The target is an IPExxxVDY family protein from Chitinophaga.

Target sequence: MKDAIIITDSTFELSDFKAYAKRLFEFKEANESKIEYYIPYEQESYFSISKDNSMFDLMEPYEKKIIASEFETFNIFASLFYDFRYVQSLVASIPSERKIFIDNDHGTIMRKEDFLSLNSYEEFIKGFE

Starting minibinder: GFPSKFLISLNRELNEFDARIANGELKASDPDYQRLKKIIAERQVRRDGLAKEREARRRKKAA

A model of the two together, with the target as the first chain:
Amino acid sequence: MKDAIIITDSTFELSDFKAYAKRLFEFKEANESKIEYYIPYEQESYFSISKDNSMFDLMEPYEKKIIASEFETFNIFASLFYDFRYVQSLVASIPSERKIFIDNDHGTIMRKEDFLSLNSYEEFIKGFE
Amino acid sequence: GFPSKFLISLNRELNEFDARIANGELKASDPDYQRLKKIIAERQVRRDGLAKEREARRRKKAA
């Protein structure tokens, strides 16, 4: 199971991700706290996004500084997936006027265009070494 | 190491499940509980593999 953290301004809510996901994916279940997609009886088909602002308290000072420099107010979303291309497709579908950053949970917070240029999840978690 | 924000958050959720199981409010066979355990285990294996790879590169550079 793979993961990514998505950082947005505070006008971005889980319902916005639901709207974008509906244009890209056929998904089976969602509720107020989580968007979930999976194919019953198919291994490695899971995808989810949930809002989790508590992750901010776990960030390093330099990570908090990046977020504070880019956003006056923010929301943080946690995504779980098997297919890295699903999360790239979702991010690509977000209009360019909506500023987002992606945190690899390995010390790198990157802009949307940098994230979309990656060829694999392995490149994503290695960062820009 | 650099601590995983994702792993810390998932372990907090797991602790809530463990408490409910200990109190008899939930069975350990609960599919959400089992999925969470699988996610945490897979995430930990991936981080351990990356740590080994980074250590190997550091040793090669030092040689």
């Amino acid at each position: 199971m793979k993961d990514a953290i998505i950082i947005t301004d505070s006008t971005f809510e889980l319902s916005d991700f639901k709207a974008y996901a509906k244009r890209l994916f056929e998904f089976k279940e969602a509720n107020e706290s989580k968007i979930e997609y999976y194919i019953p009886y198919e291994q490695e088909s899971y995808f989810s996004i949930s809002k989790d602002n508590s992750m901010f308290d776990l960030m390093e000072p330099y990570e908090k500084k990046i977020i504070a420099s880019e956003f006056e107010t923010f929301n943080i979303f946690a995504s779980l997936f098997y297919d890295f291309r699903y999360v790239q497709s979702l991010v690509a579908s977000i209009p360019s006027e909506r500023k987002i950053f992606i945190d690899n949970d390995h010390g790198t917070i990157m802009r949307k265009e940098d994230f979309l240029s990656l060829n694999s999840y392995e490149e994503f978690i290695k960062g820009f070494e | 190491g650099f601590p995983s924000k994702f792993l810390i958050s998932l372990n907090r959720e797991l602790n809530e499940f463990d408490a409910r199981i200990a109190n008899g409010e939930l069975k350990a066979s609960d599919p959400d509980y089992q999925r969470l355990k699988k996610i945490i285990a897979e995430r930990q294996v991936r981080r351990d593999g990356l740590a080994k790879e980074r250590e190997a590169r550091r040793r090669k550079k030092a040689a």

Every structure and effect on binding described here is a model's prediction, presumably a reasonable guess, and none has been measured.

## R35K

How does R35K, in the binder's second helix, change binding to the target? It is predicted to leave binding as is. One positive side chain replaces another, and neither sequence settles into a reliable position on the target, so there are no contacts to compare. The starting design remains the parent sequence, the best so far and the basis for the next variant.

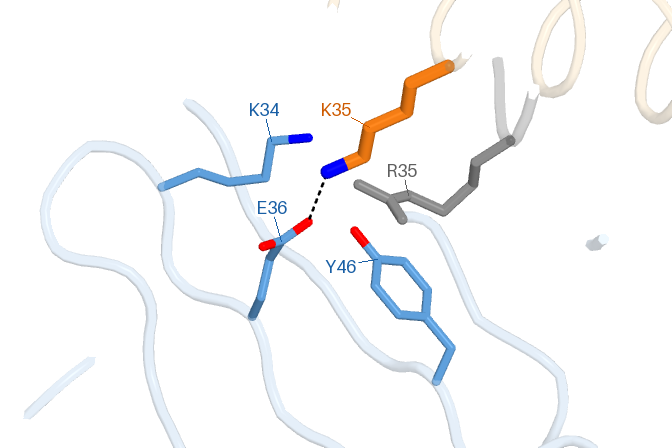
The binder's R35K change, with the old side chain gray, the new one orange, and target residues K34, E36 and Y46 blue. The close-ups each come from a single predicted structure, whose polar contacts are dashed; the discussion ignores those that don't recur across predictions.

## K5V

Does the K5V variant gain or lose affinity compared with the parent sequence? It loses predicted affinity, so K5 stays. Valine removes a positive charge from the binder's first helix and is generally a poorer helix former. Either could matter, but without a trustworthy model of the complex the cause is open.

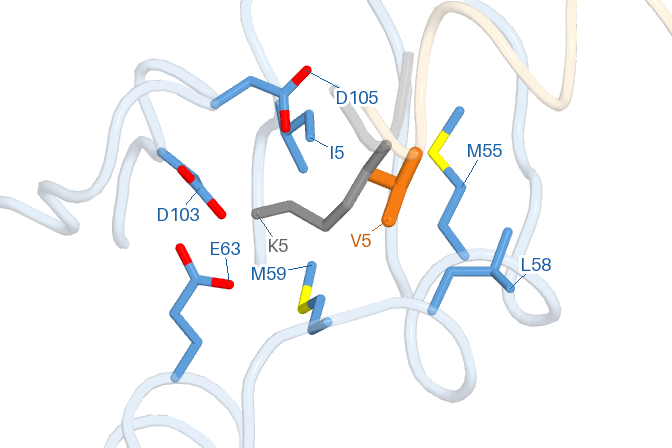
Binder K5V, shown with target residues including I5, L58, E63 and D103.

## K5L and L50Y

Is it true that K5L in the first helix, together with L50Y in the second, would favor binding? No, the pair is expected to disfavor it, and both are dropped. The binder's placement is still uncertain, and the two effects cannot be separated, although this variant shares the loss of lysine with K5V.

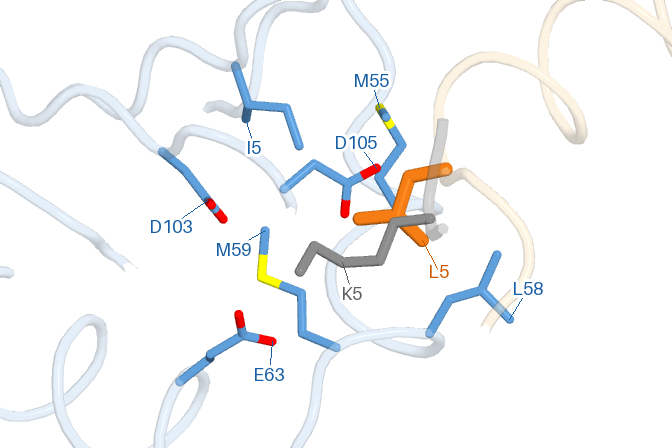
Binder K5L, shown with target residues including I5, M59, E63 and D103.

## F6M

What does F6M, in the first helix, do to binding? It boosts predicted binding greatly and joins the parent sequence. The binder now takes up a well-defined position, with M6 nestled against target D3, M55, A78 and L80 and its backbone hydrogen-bonded to target D105. Flexible methionine probably fits this largely nonpolar site in a way that a rigid phenyl ring cannot.

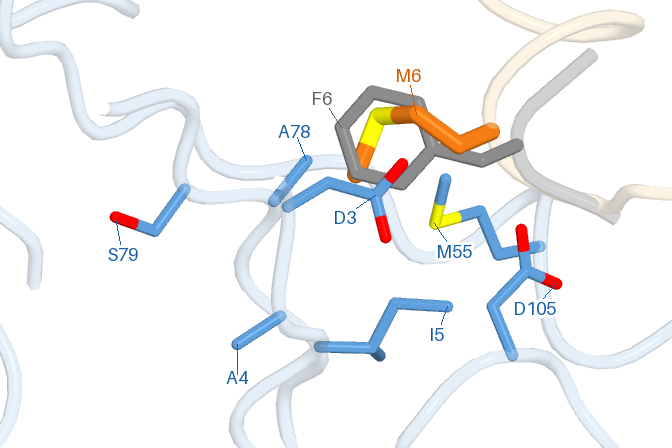
Binder F6M among target residues including D3, M55, A78 and D105.

## R46E

Is affinity gained or lost with R46E, in the second helix? The model predicts a gain, and E46 is kept. The arginine lies against target K2 and Y121, placing its positive charge beside that of K2. Glutamate only grazes these two residues and target M1, so relief of repulsion is a likely explanation. Elsewhere, binder R12 comes to rest on target L58.

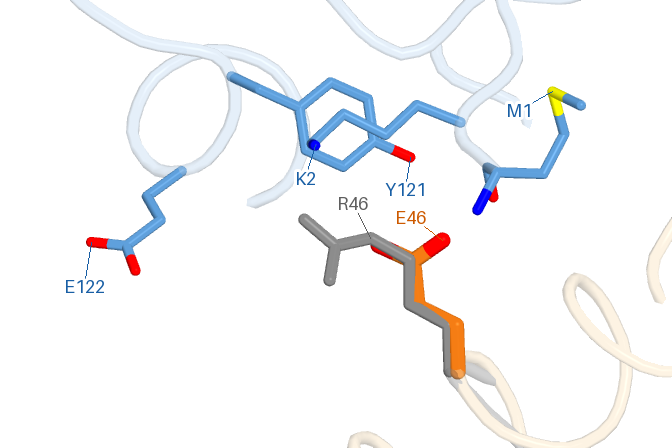
Binder R46E with target M1, K2, Y121 and E122.

## K5R

True or false: would K5R favor binding relative to the parent sequence? False; it is predicted to disfavor binding, and K5 stays. The lysine lies along target I5, L58 and M59 and forms salt bridges with E63, D103 and D105. Arginine keeps those bridges but leans on D105 instead of I5, while binder R12 leaves target L58. Positive charge alone seems insufficient here, and lysine's slimmer shape may matter too.

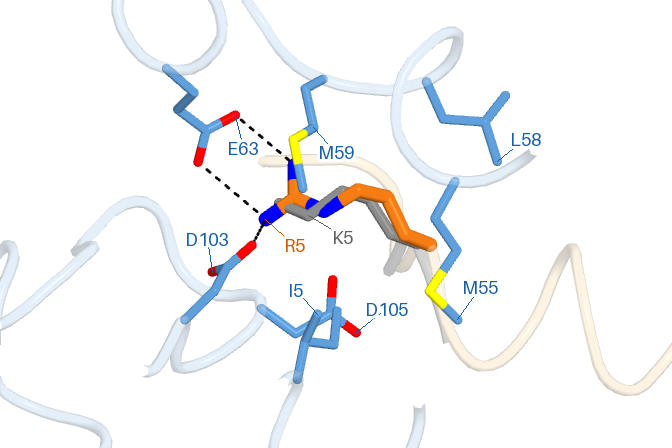
Binder K5R with target residues including I5, E63, D103 and D105.

## L50V and A51E

How do L50V and A51E, neighbors in the second helix, affect binding? Together they boost modelled binding, and both are carried forward. Leucine touches target I125, whereas valine touches both I125 and H106. Alanine has no lasting contact, whereas glutamate hydrogen-bonds to target H106, though binder R54 loses its own bond to that residue. Either change, or both, could account for the gain.

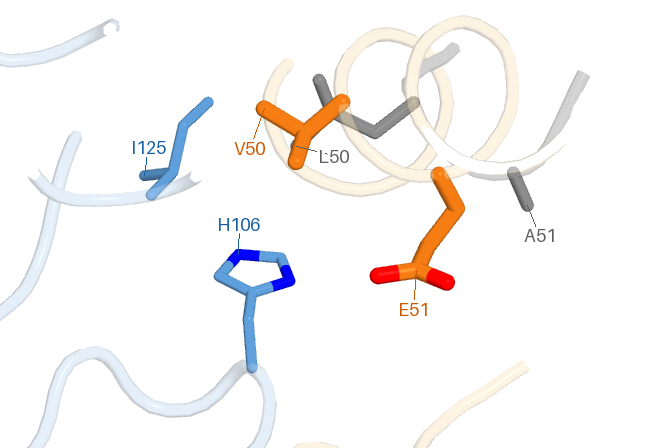
Binder L50V and A51E with target H106 and I125.

## E51M

Does the E51M variant gain or lose affinity? Neither; computed affinity is about the same, so E51 remains. Methionine gives up the hydrogen bond to target H106 without finding a stable contact, and binder R47 loses its salt bridge to target D105. The bond from position 51 thus looks dispensable.

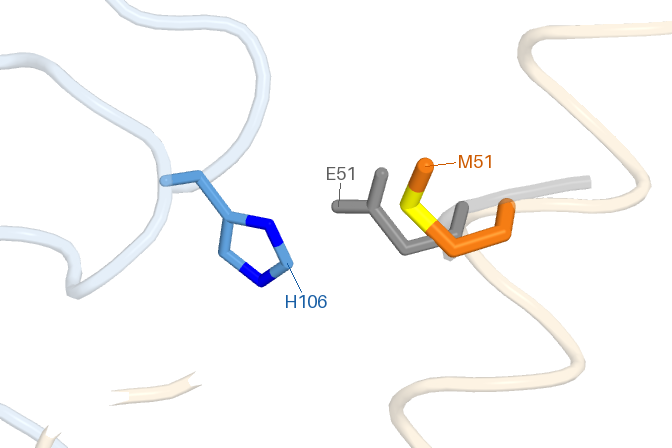
Binder E51M with target H106.

## G49R

Would G49R, in the second helix, favor binding? Yes, according to the prediction, and R49 enters the parent sequence. Glycine offers the target no steady contact, while arginine reaches target E122 to form a salt bridge. That pairing, perhaps helped by a steadier helix, appears to outweigh the costs: binder E46 and E53 now sit near the similarly charged E122, and binder R47 loses its bridge to target D105.

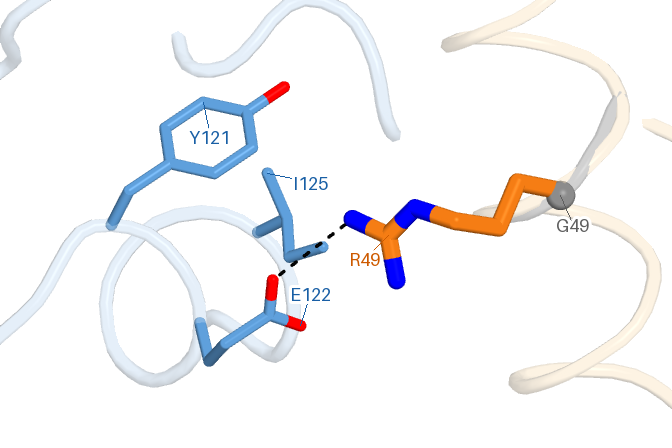
Binder G49R with target Y121, E122 and I125.

## R47A

What happens to binding with R47A, in the second helix? Predicted binding holds steady, and the parent sequence is unchanged. Arginine hydrogen-bonds to target H106 and the backbone of D105, while alanine merely brushes H106. Binder E51 and R54 also lose hydrogen bonds. New links may compensate, among them a salt bridge from binder R43 to target D105 and a hydrogen bond from binder R35 to target Y38.

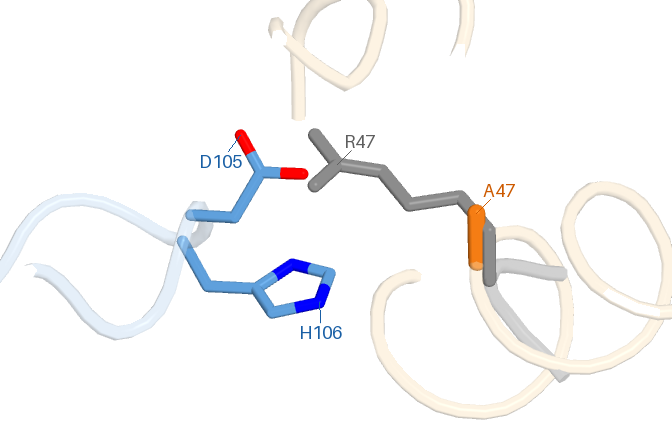
Binder R47A with target D105 and H106.

## F2Y

Does F2Y, in the binder's opening loop, raise or lower affinity? Neither; predicted affinity is conserved, and F2 stays. Both rings rest on target E60, D105, H106 and G107. Tyrosine exchanges contact with target Y62 for contact and a hydrogen bond with E63, apparently an even trade.

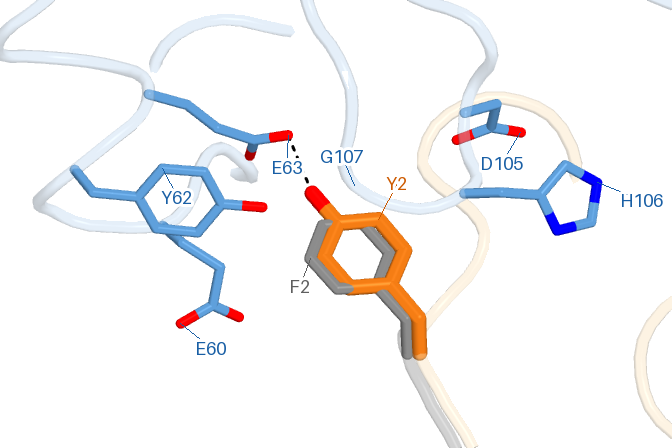
Binder F2Y with target residues including E60, Y62, E63 and H106.

## R47H

Is it true that R47H would favor binding? It is, in the model, and H47 is adopted. Histidine still lies against target H106 but lacks arginine's hydrogen bonds. Meanwhile, binder E46 gains a hydrogen bond to target Y121, and binder R54 loses one to the backbone of target I125. Since alanine only matches arginine, the benefit may come from fitting a compact ring against H106, or from the accompanying shifts.

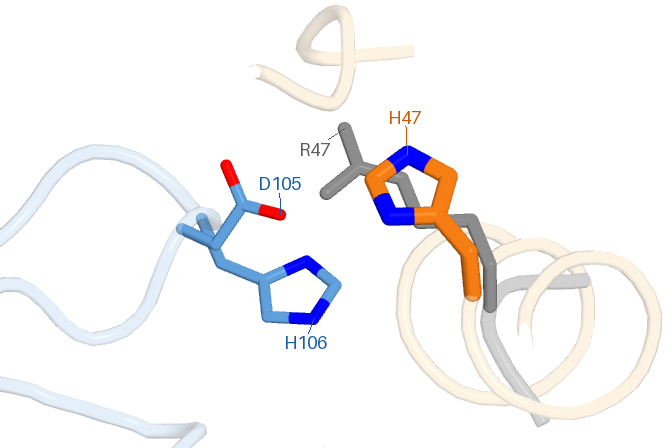
Binder R47H with target D105 and H106.

## R43Y

How does R43Y, in the second helix, alter binding? It erodes predicted binding, so R43 is retained. Arginine forms a salt bridge with target D3 and a hydrogen bond to the backbone of M1. Tyrosine touches both and hydrogen-bonds to target D3 and D105, but it has no charge to pair. Binder F2 also loses contact with target E60, D105 and H106. These losses seem to outweigh gains such as a bridge from binder K5 to target D105.

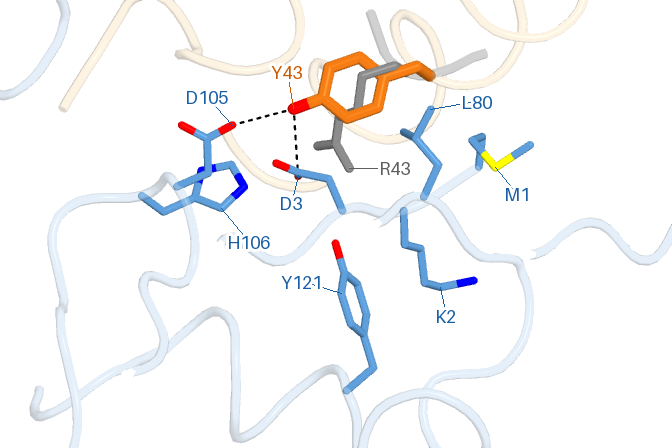
Binder R43Y with target residues including M1, D3 and D105.

## F2R and F17M

Does a variant with both F2R and F17M gain or lose affinity? Its expected affinity is much the same, and neither change is kept. Arginine stays against target H106 and G107 and hydrogen-bonds to Y62, giving up phenylalanine's contacts with E60 and D105. Binder position 17, in the first helix, has no consistent contact with the target before or after.

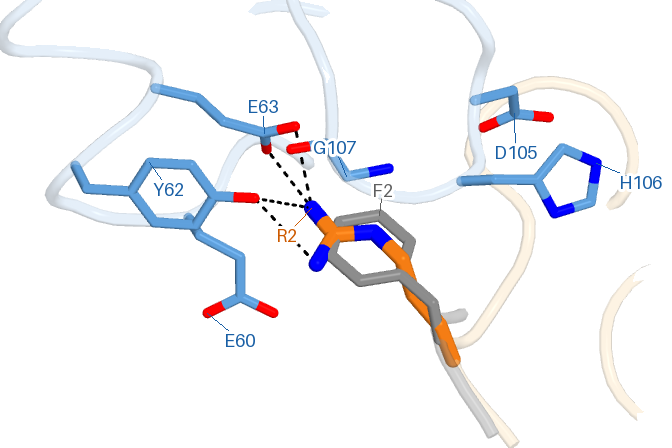
Binder F2R with target residues including Y62, H106 and G107.

## I8L

True or false: would I8L, in the first helix, favor binding? False; modelled binding is essentially unaffected, and I8 stays. Both isomers cover target L58, which suggests that either greasy shape serves. An added contact between binder F2 and target Y62 brings no evident benefit.

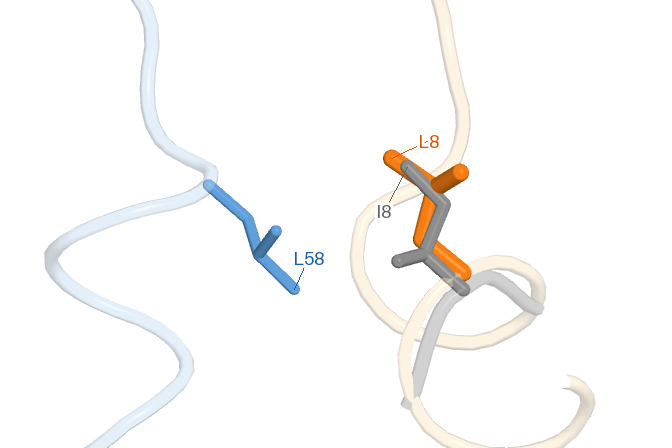
Binder I8L with target L58.

## E53A

What does E53A, in the second helix, do to binding? It leaves computed binding about where it is, so E53 remains. Alanine removes a negative charge near target E122 and makes no lasting contact itself. The repulsion may be weak to begin with, perhaps because binder R49 already pairs with E122.

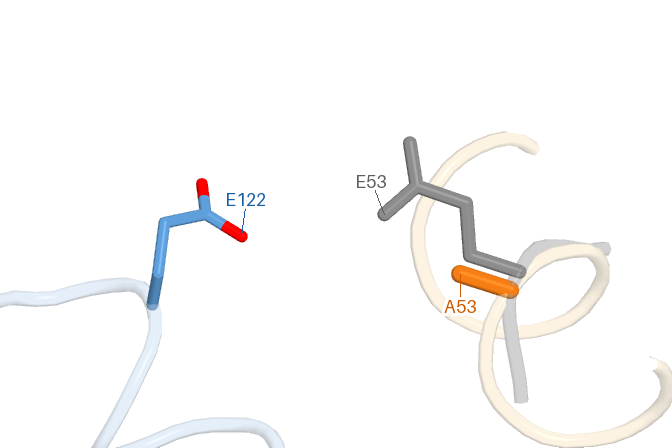
Binder E53A with target E122.

## E42G

Is affinity gained or lost with E42G, in the second helix? Neither; it is predicted to be conserved, and the parent sequence keeps E42. Glutamate touches target M1 and Y82 and hydrogen-bonds to Y82, whereas glycine scarcely reaches M1. The contacts do not explain why this loss is tolerated.

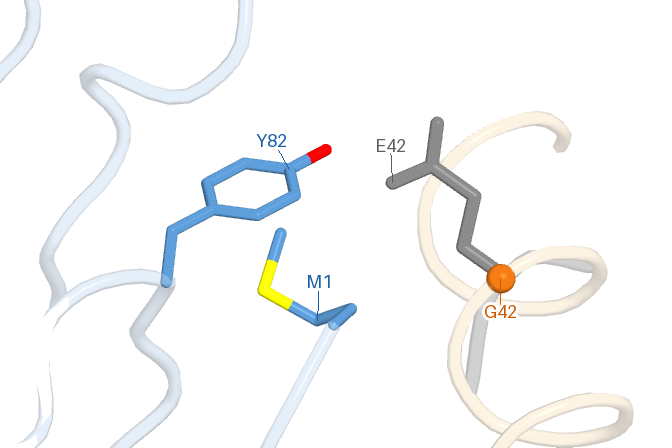
Binder E42G with target M1 and Y82.

## What the predictions favor

The best design carries F6M, R46E, R47H, G49R, L50V and A51E, and is predicted to bind far better than the start, with a confidently modelled interface.

Final sequence: GFPSKMLISLNRELNEFDARIANGELKASDPDYQRLKKIIAERQVEHDRVEKEREARRRKKAA

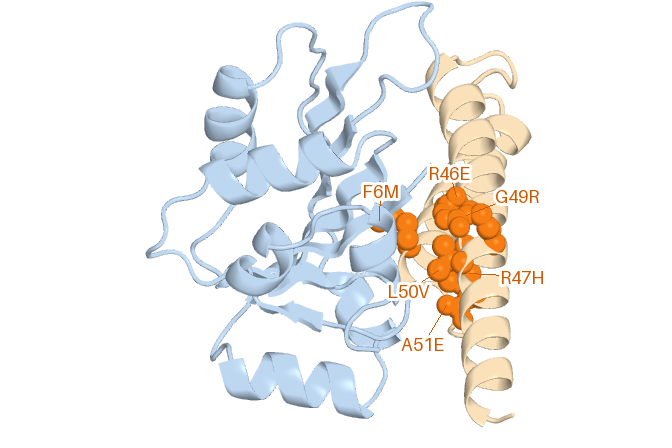
The whole final complex, with the target pale blue, the binder pale orange, and side chains that differ from the start as orange spheres.

In the binder's first helix, the predictions favor lysine at position 5, lying along target I5, L58 and M59 and pairing with E63 and D103. Beside it they favor flexible, nonpolar methionine at 6, against target M55, A78 and L80. The backbones of both binder residues hydrogen-bond to target D105.

Along the second helix, they favor matched charges: arginine at 43 for target D3, arginine at 49 for target E122, and glutamate over arginine at 46, near target K2 and Y121. Around target H106 and I125, they prefer histidine at 47 and the combination of valine at 50 with glutamate at 51, although methionine serves about as well at 51. Binder positions 2, 8, 42 and 53 tolerate the replacements tried.

The choices to avoid are valine, arginine and possibly leucine at binder position 5, phenylalanine at 6, tyrosine at 43, and arginine at 46, where it faces the target's own positive charge.